A minibinder against a bacterial four-helix bundle protein

The target was a four-helix bundle protein from bacteria, and the binder was a helical miniprotein of 81 residues. All structures and outcomes described here were computed rather than measured.

Target sequence: MSGDRPKARSHKDLQVWQRAMSLVVSLYELLRSFPADERFGLVDQIKRSAISIPSNIAEGAARQTSREYIQFLYIAAESAAELDTQLILAQRLGFSTEIETQLEELQIVRKQLNVMITTLRANHEK

Starting binder: DDDETDDRIYRFFRRFFLALGIEPEVAEELARILLRLYRAFQREDRGGSSADVEESEEALENFLRRNPDVLARFAARRAAR

The starting design set four helices against a mostly helical surface. From its first helix, F12, F13 and F16 gathered around target W17, while R8 reached target A62. Binder F17, L34 and F74 converged on target M21. The second helix placed L37 and F41 against target I51, flanked by polar contacts from Y38 and R39 to target E59 and from E44 and D45 to target R48. The third laid L60 and L64 on target Y28, and the fourth crossed target V25, leaving the binder's tail beside target R19.

In each round, a script made several substitutions in the incumbent, the best design up to that point.

Round 1. R39K, D45Q and R81Y replaced two salt-bridging residues, partners of target E59 and R48 respectively, and an arginine lying against the like-charged target R19. For this binder, the combination was predicted to hinder binding. The variant could not be placed reliably. Losing the negative charge opposite target R48 may have outweighed any relief of repulsion at the tail.

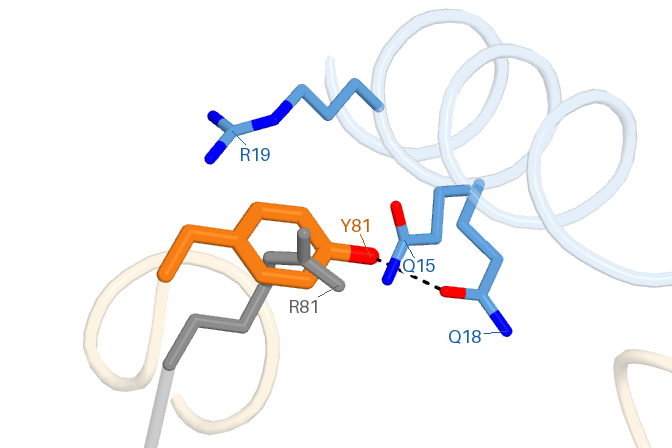
R81Y beside target Q15, Q18 and R19, with the old side chain gray, the new one orange and target residues blue. These views use one predicted model apiece and draw its polar contacts as dashes; the text counts only contacts that most of the models share.

Round 2. L37F enlarged a side chain resting on target I51, and F74L shrank one spanning target M21, S22 and V25. By prediction, the variant probably bound less strongly than the incumbent. Its position on the target was uncertain. Both sites stayed hydrophobic, which suggested that shape mattered as well as oiliness.

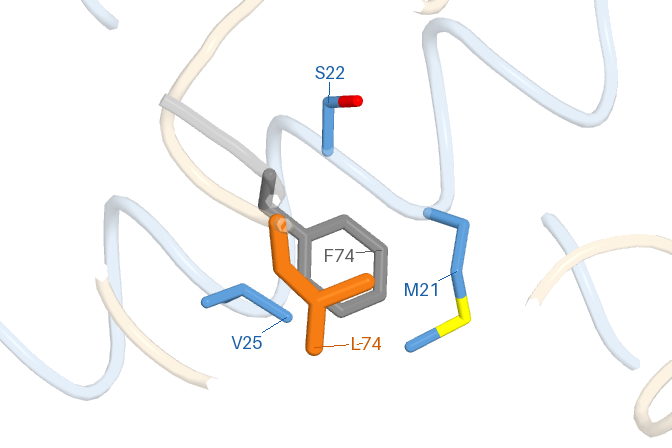
F74L with target M21, S22 and V25.

Round 3. R8T, R39H and R65W removed three arginines, which had respectively hydrogen-bonded to the backbone of target A62, paired with target E59 and grazed target R32. With these included, the binder was expected to fall far short of the incumbent. No dependable arrangement emerged. Threonine and a mostly neutral histidine plausibly lacked the reach and charge to preserve the arginine contacts.

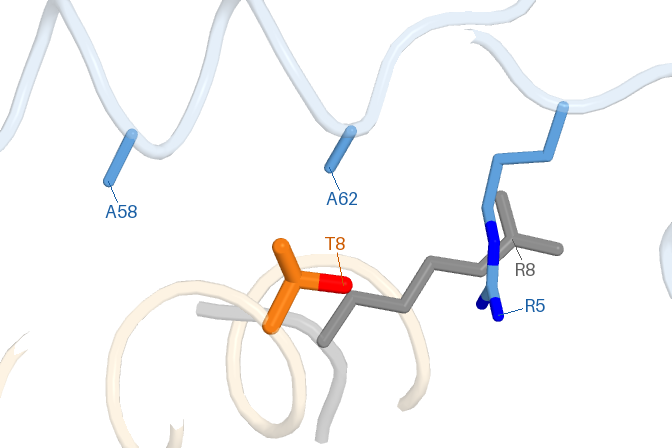
R8T with target R5, A58 and A62.

Round 4. R8D reversed the charge next to target A62, and E61Q neutralized the partner of target K47. Predicted affinity went down, and the binding geometry was unresolved. Aspartate cannot donate a side-chain hydrogen bond as arginine does, and glutamine cannot form a salt bridge, so either could have contributed.

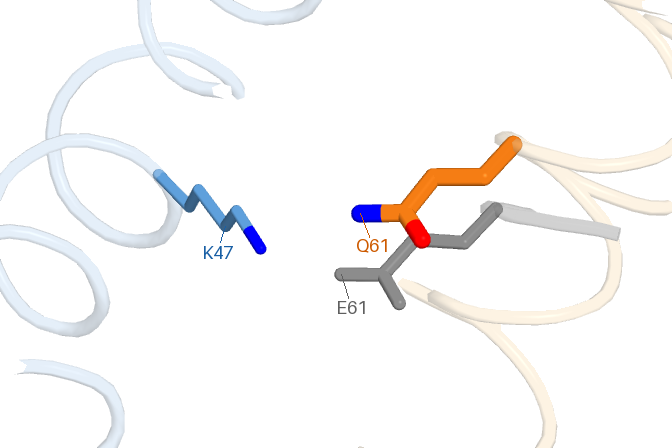
E61Q with target K47.

Round 5. F17D put an acid where a ring had touched target M21, and R81K kept a positive charge beside target R19. The computed outcome was a less stable complex. Binder D17 made no lasting contact, K81 only brushed target Q15 and R19, and binder L37 moved from target I51 to Y28. Lost hydrophobic cover over the methionine was a likely cost.

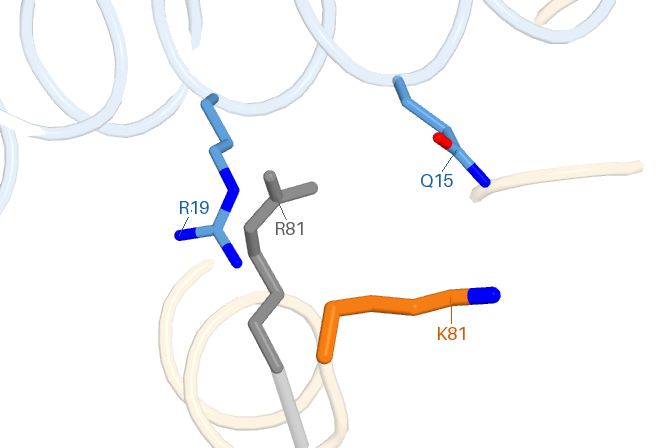
R81K with target Q15 and R19, the old binder superimposed on the new pose.

Round 6. F12R replaced a ring nestled among target L14, W17 and A58, E44M a partner of target R48, and L60Q a leucine on target Y28. Together they were predicted to hinder binding severely. The model offered no trustworthy placement. Chemical mismatch seemed likely, since two packing positions had become polar and a charged one nonpolar.

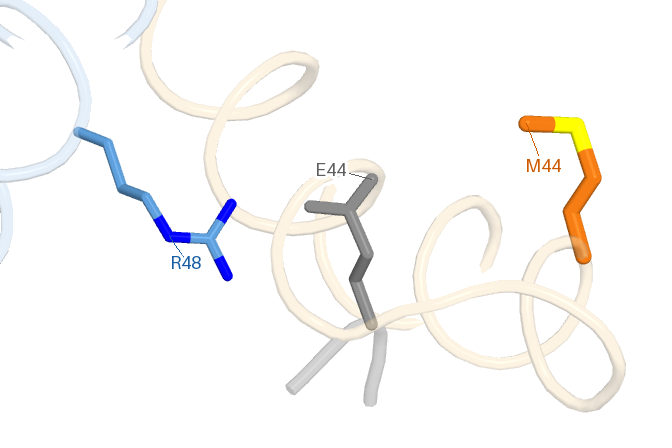
E44M with target R48, the variant superimposed on the earlier pose.

Round 7. Y38H changed a tyrosine that lay on target S55 and hydrogen-bonded to target N56 and E59. L71R changed a leucine touching target V25 and E29, and A75E a residue without steady contact. The variant probably bound much more strongly, according to the prediction, and it became the incumbent. Binder H38 retained target S55 and the hydrogen bond to E59, while R71 still leaned on target V25. Binder F13 gained target A58, F17 gained target W17, and Q42 bonded to target E59. The smaller ring may have let its neighbors settle closer, although its contribution was not isolated.

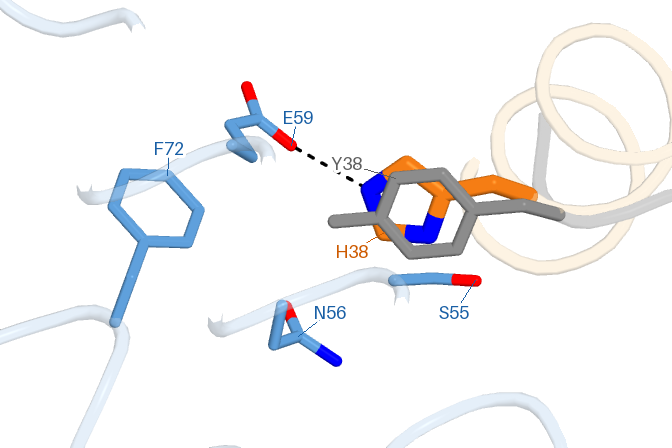
Y38H with target S55, N56, E59 and F72.

Round 8. R8K altered the contact with target A62, F13L a ring touching target W17, S55 and A58, and F41Y a ring on target R48 and I51. Carrying all three, the binder was expected to underperform the incumbent. Binder K8 and Y41 preserved their contacts, but L13 reached only target W17, and binder F17 left target M21. Reduced coverage by the first helix was the likeliest explanation.

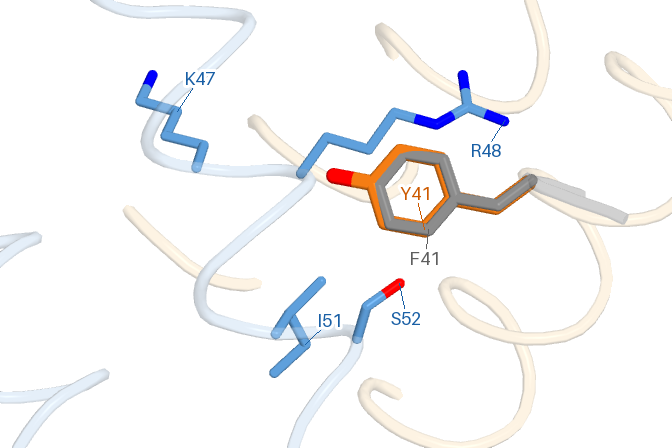
F41Y with target K47, R48, I51 and S52.

Round 9. H38A removed the ring contacting target S55 and E59, while R39H and E44Y replaced the salt-bridge partners of target E59 and R48. Predicted affinity fell sharply. No reliable complex was obtained, perhaps because both polar anchors of the second helix had been weakened at once.

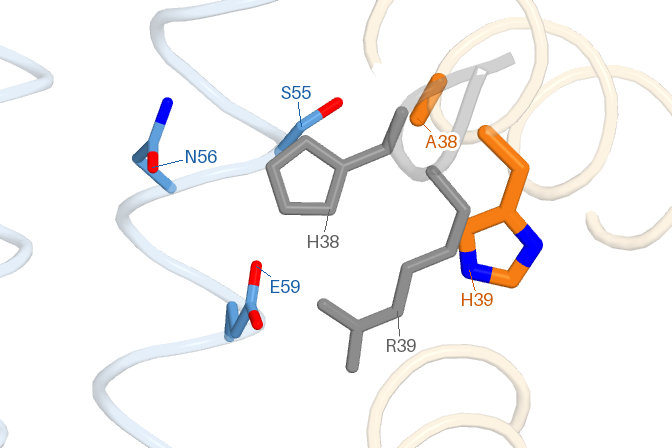
H38A and R39H with target S55, N56 and E59.

Round 10. F16L and F17E replaced two rings on target W17, the latter also touching target M21, and L37M replaced the leucine on target I51. The modelled result was a greatly destabilized complex. The binder shifted, with L16 meeting target L14, W17 and Q18, M37 meeting target M21, and E17 finding no steady partner. Binder R39 lost its bridge to target E59. As in round 5, an acid appeared ill suited to position 17.

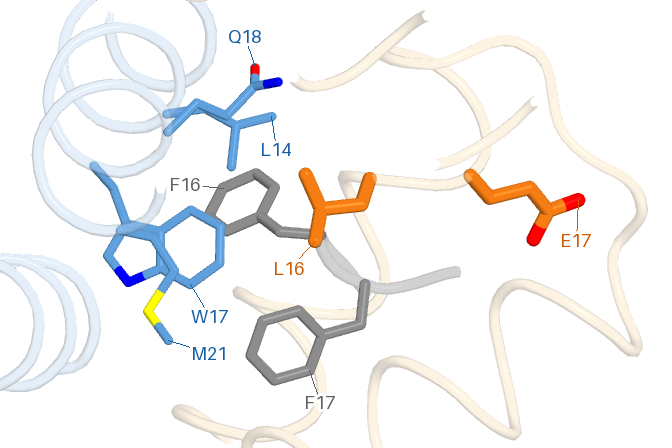
F16L and F17E with target L14, W17, Q18 and M21.

Round 11. R8Y replaced the arginine on target A62, H38Y restored tyrosine beside target S55 and E59, and E61W replaced an acid bridging target R32 and K47. For this binder, the set was predicted to hinder binding greatly. Binder Y8 touched target R5, A61 and A62, Y38 regained its bond to target N56, and W61 lay across target Y28, E29 and R32. These additions apparently could not repay the lost salt bridges and losses elsewhere, including binder L64 on target Y28.

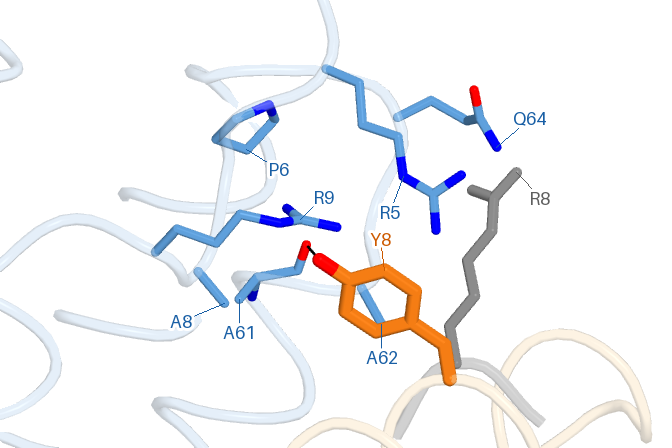
R8Y with nearby target residues, including R5, A61 and A62.

Round 12. L37M changed the contact with target I51, while R15G and A51D changed residues with no persistent target partner. The variant was predicted to bind far less strongly. Binder M37 still touched target I51, but binder E57 lost its links to target Y28 and K47. Contacts at the substituted sites did not explain so large an effect, though glycine may have loosened the first helix.

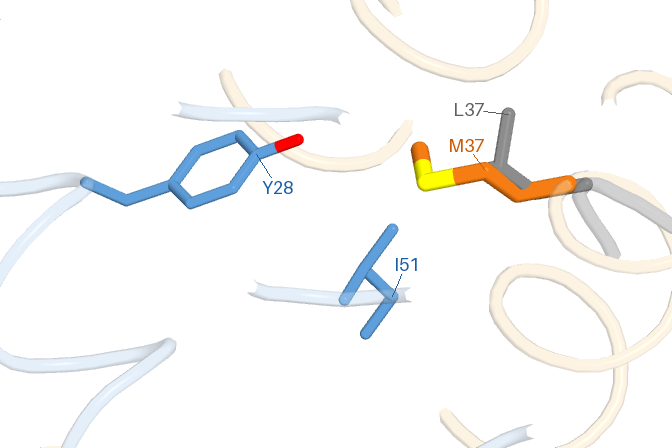
L37M with target Y28 and I51.

Round 13. E44D shortened a partner of target R48, E57L removed the acid bonded to target Y28 and K47, and F74Y added a hydroxyl over target M21, S22 and V25. With these substitutions, the binder was expected to trail the incumbent badly. It adopted a different pose, with L57 on target I88, Y74 on target F95 and its own D44 scarcely reaching target R110. Disrupted charge pairing may have made the original site less attractive.

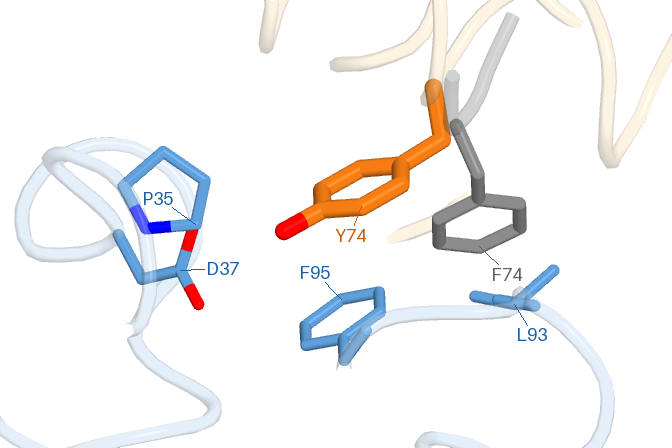
F74Y with target P35, D37, L93 and F95, the old binder superimposed on the new pose.

Round 14. E54Y and R77K changed residues that had no steady contact in the incumbent, and R81Q neutralized the arginine against target R19. Predicted affinity went up, and all three were carried forward. Binder K77 lightly touched target Q18, while Y54 and Q81 made no consistent contact. New contacts thus explained little, and relief of repulsion from target R19 was a plausible contribution.

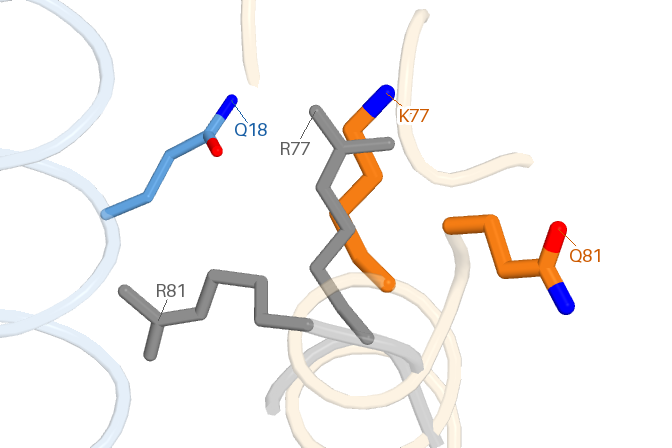
R81Q and R77K with target Q18, the old binder superimposed on the new pose.

Round 15. E44Y removed an acid paired with target R48. L60Q and F74Q put amides in place of hydrophobic groups, the first on target Y28 and I51 and the second on target M21, S22 and V25. The computed outcome was strong destabilization, with no well-defined pose. As in round 6, giving up a salt bridge together with nonpolar packing was probably too costly.

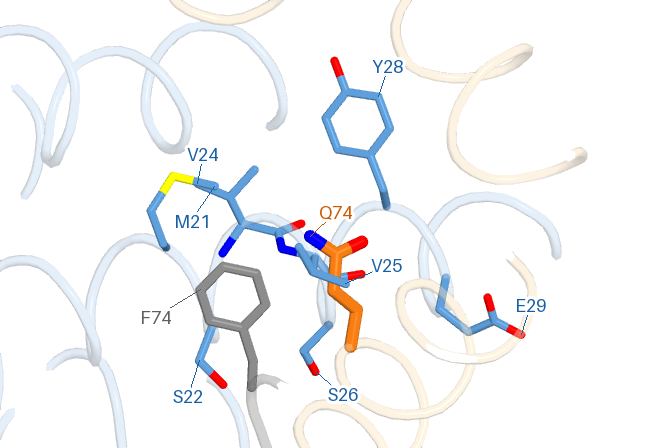
F74Q near target M21, S22, V25 and Y28, the variant superimposed on the earlier pose.

Round 16. H38Q replaced the histidine against target S55, N56 and E59, F41W enlarged the ring on target R48 and I51, and R78L replaced an arginine touching target E105. The combination was predicted to hinder binding markedly. Binder Q38 hydrogen-bonded to target S55 and E59, W41 added target S52, and L78 met target Q18 and R19. However, position 41 lost its backbone hydrogen bond to target R48, and binder I9, F17 and Q42 each lost a contact, suggesting a poorer overall fit.

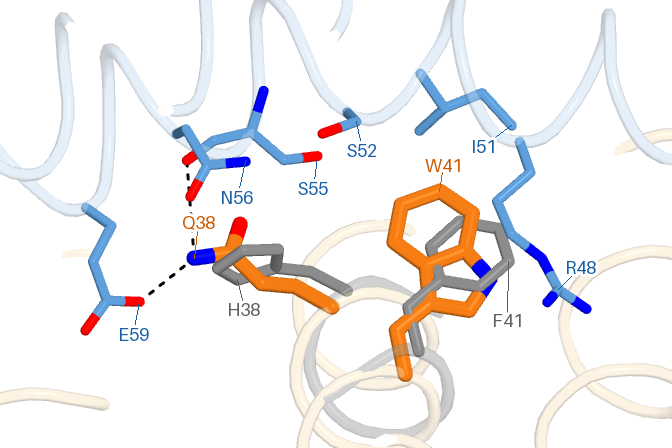
F41W and H38Q with target R48, I51, S52, S55, N56 and E59.

Round 17. R8N shortened the residue bonded to target A62, F41A removed the ring on target R48 and I51, and D45W removed an acid paired with target R48. The variant probably bound less strongly in the model. Binder N8 touched target A62 without the hydrogen bond, and A41 and W45 had no stable partners. Binder V53 and E57 engaged target R48 instead, apparently an incomplete replacement.

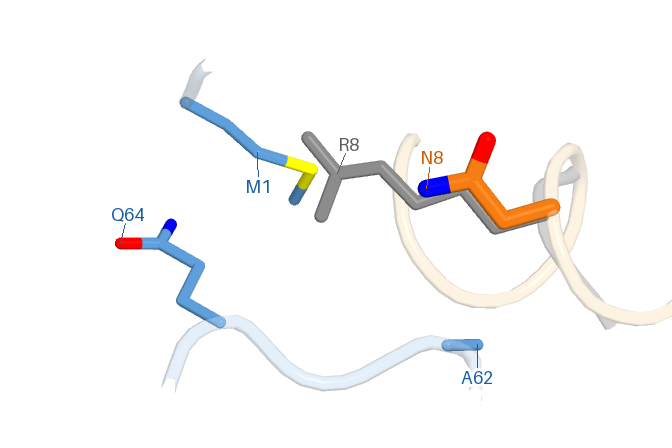
R8N with target M1, A62 and Q64.

Round 18. E57D shortened an acid that now lay near the like-charged target D44, and R78V replaced the arginine on target E105. With both included, the binder was expected to outbind the incumbent, and both were kept. Binder D57 hydrogen-bonded to target Y28 and formed a salt bridge with target K47, while V78 rested on target R19. Binder E61 also paired with target R32, and Q81 reached target Q15. Better charge placement at either substituted site could have accounted for the gain.

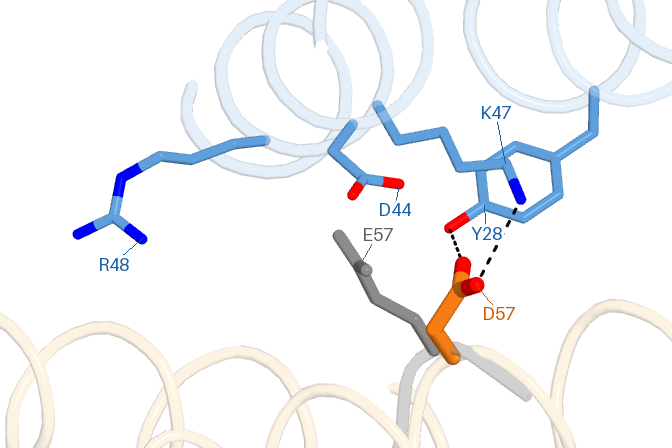
E57D with target Y28, D44, K47 and R48.

The best design came from round 18 and carried Y38H, E54Y, E57D, L71R, A75E, R77K, R78V and R81Q. It was predicted to bind far better than the starting design, and its interface was modelled with confidence.

Final binder: DDDETDDRIYRFFRRFFLALGIEPEVAEELARILLRLHRAFQREDRGGSSADVYESDEALENFLRRNPDVRARFEAKVAAQ

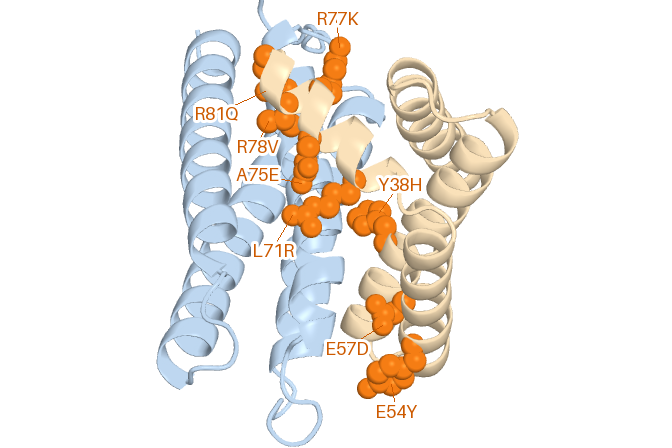
The final complex, with the target pale blue, the binder pale orange and side chains that differ from the start as orange spheres.

The predictions favored a hydrophobic center that kept its original shapes. Phenylalanines at binder positions 12, 13, 16 and 17 surrounded target W17, and binder F17, L34 and F74 covered target M21. Binder L37 and F41 met target I51, while L60 and L64 met target Y28.

Around that center, they favored complementary polar groups. Binder H38, R39 and Q42 engaged target E59, acids at binder 44 and 45 paired with target R48, and those at 57 and 61 paired with target K47 and R32. Binder R8 reached the backbone of target A62, and R71 combined packing on target V25 with bonds to target S26 and E29. Near target R19, the preferred binder had uncharged residues, valine at 78 and glutamine at 81.

The predictions disfavored combinations that put charges or amides into the hydrophobic center, resized its rings, or stripped away the partners of target R48 and E59. Because substitutions always came in groups, these preferences remained inferences for any single position. Extra contacts at one residue were not enough when the rest of the modelled interface lost its fit.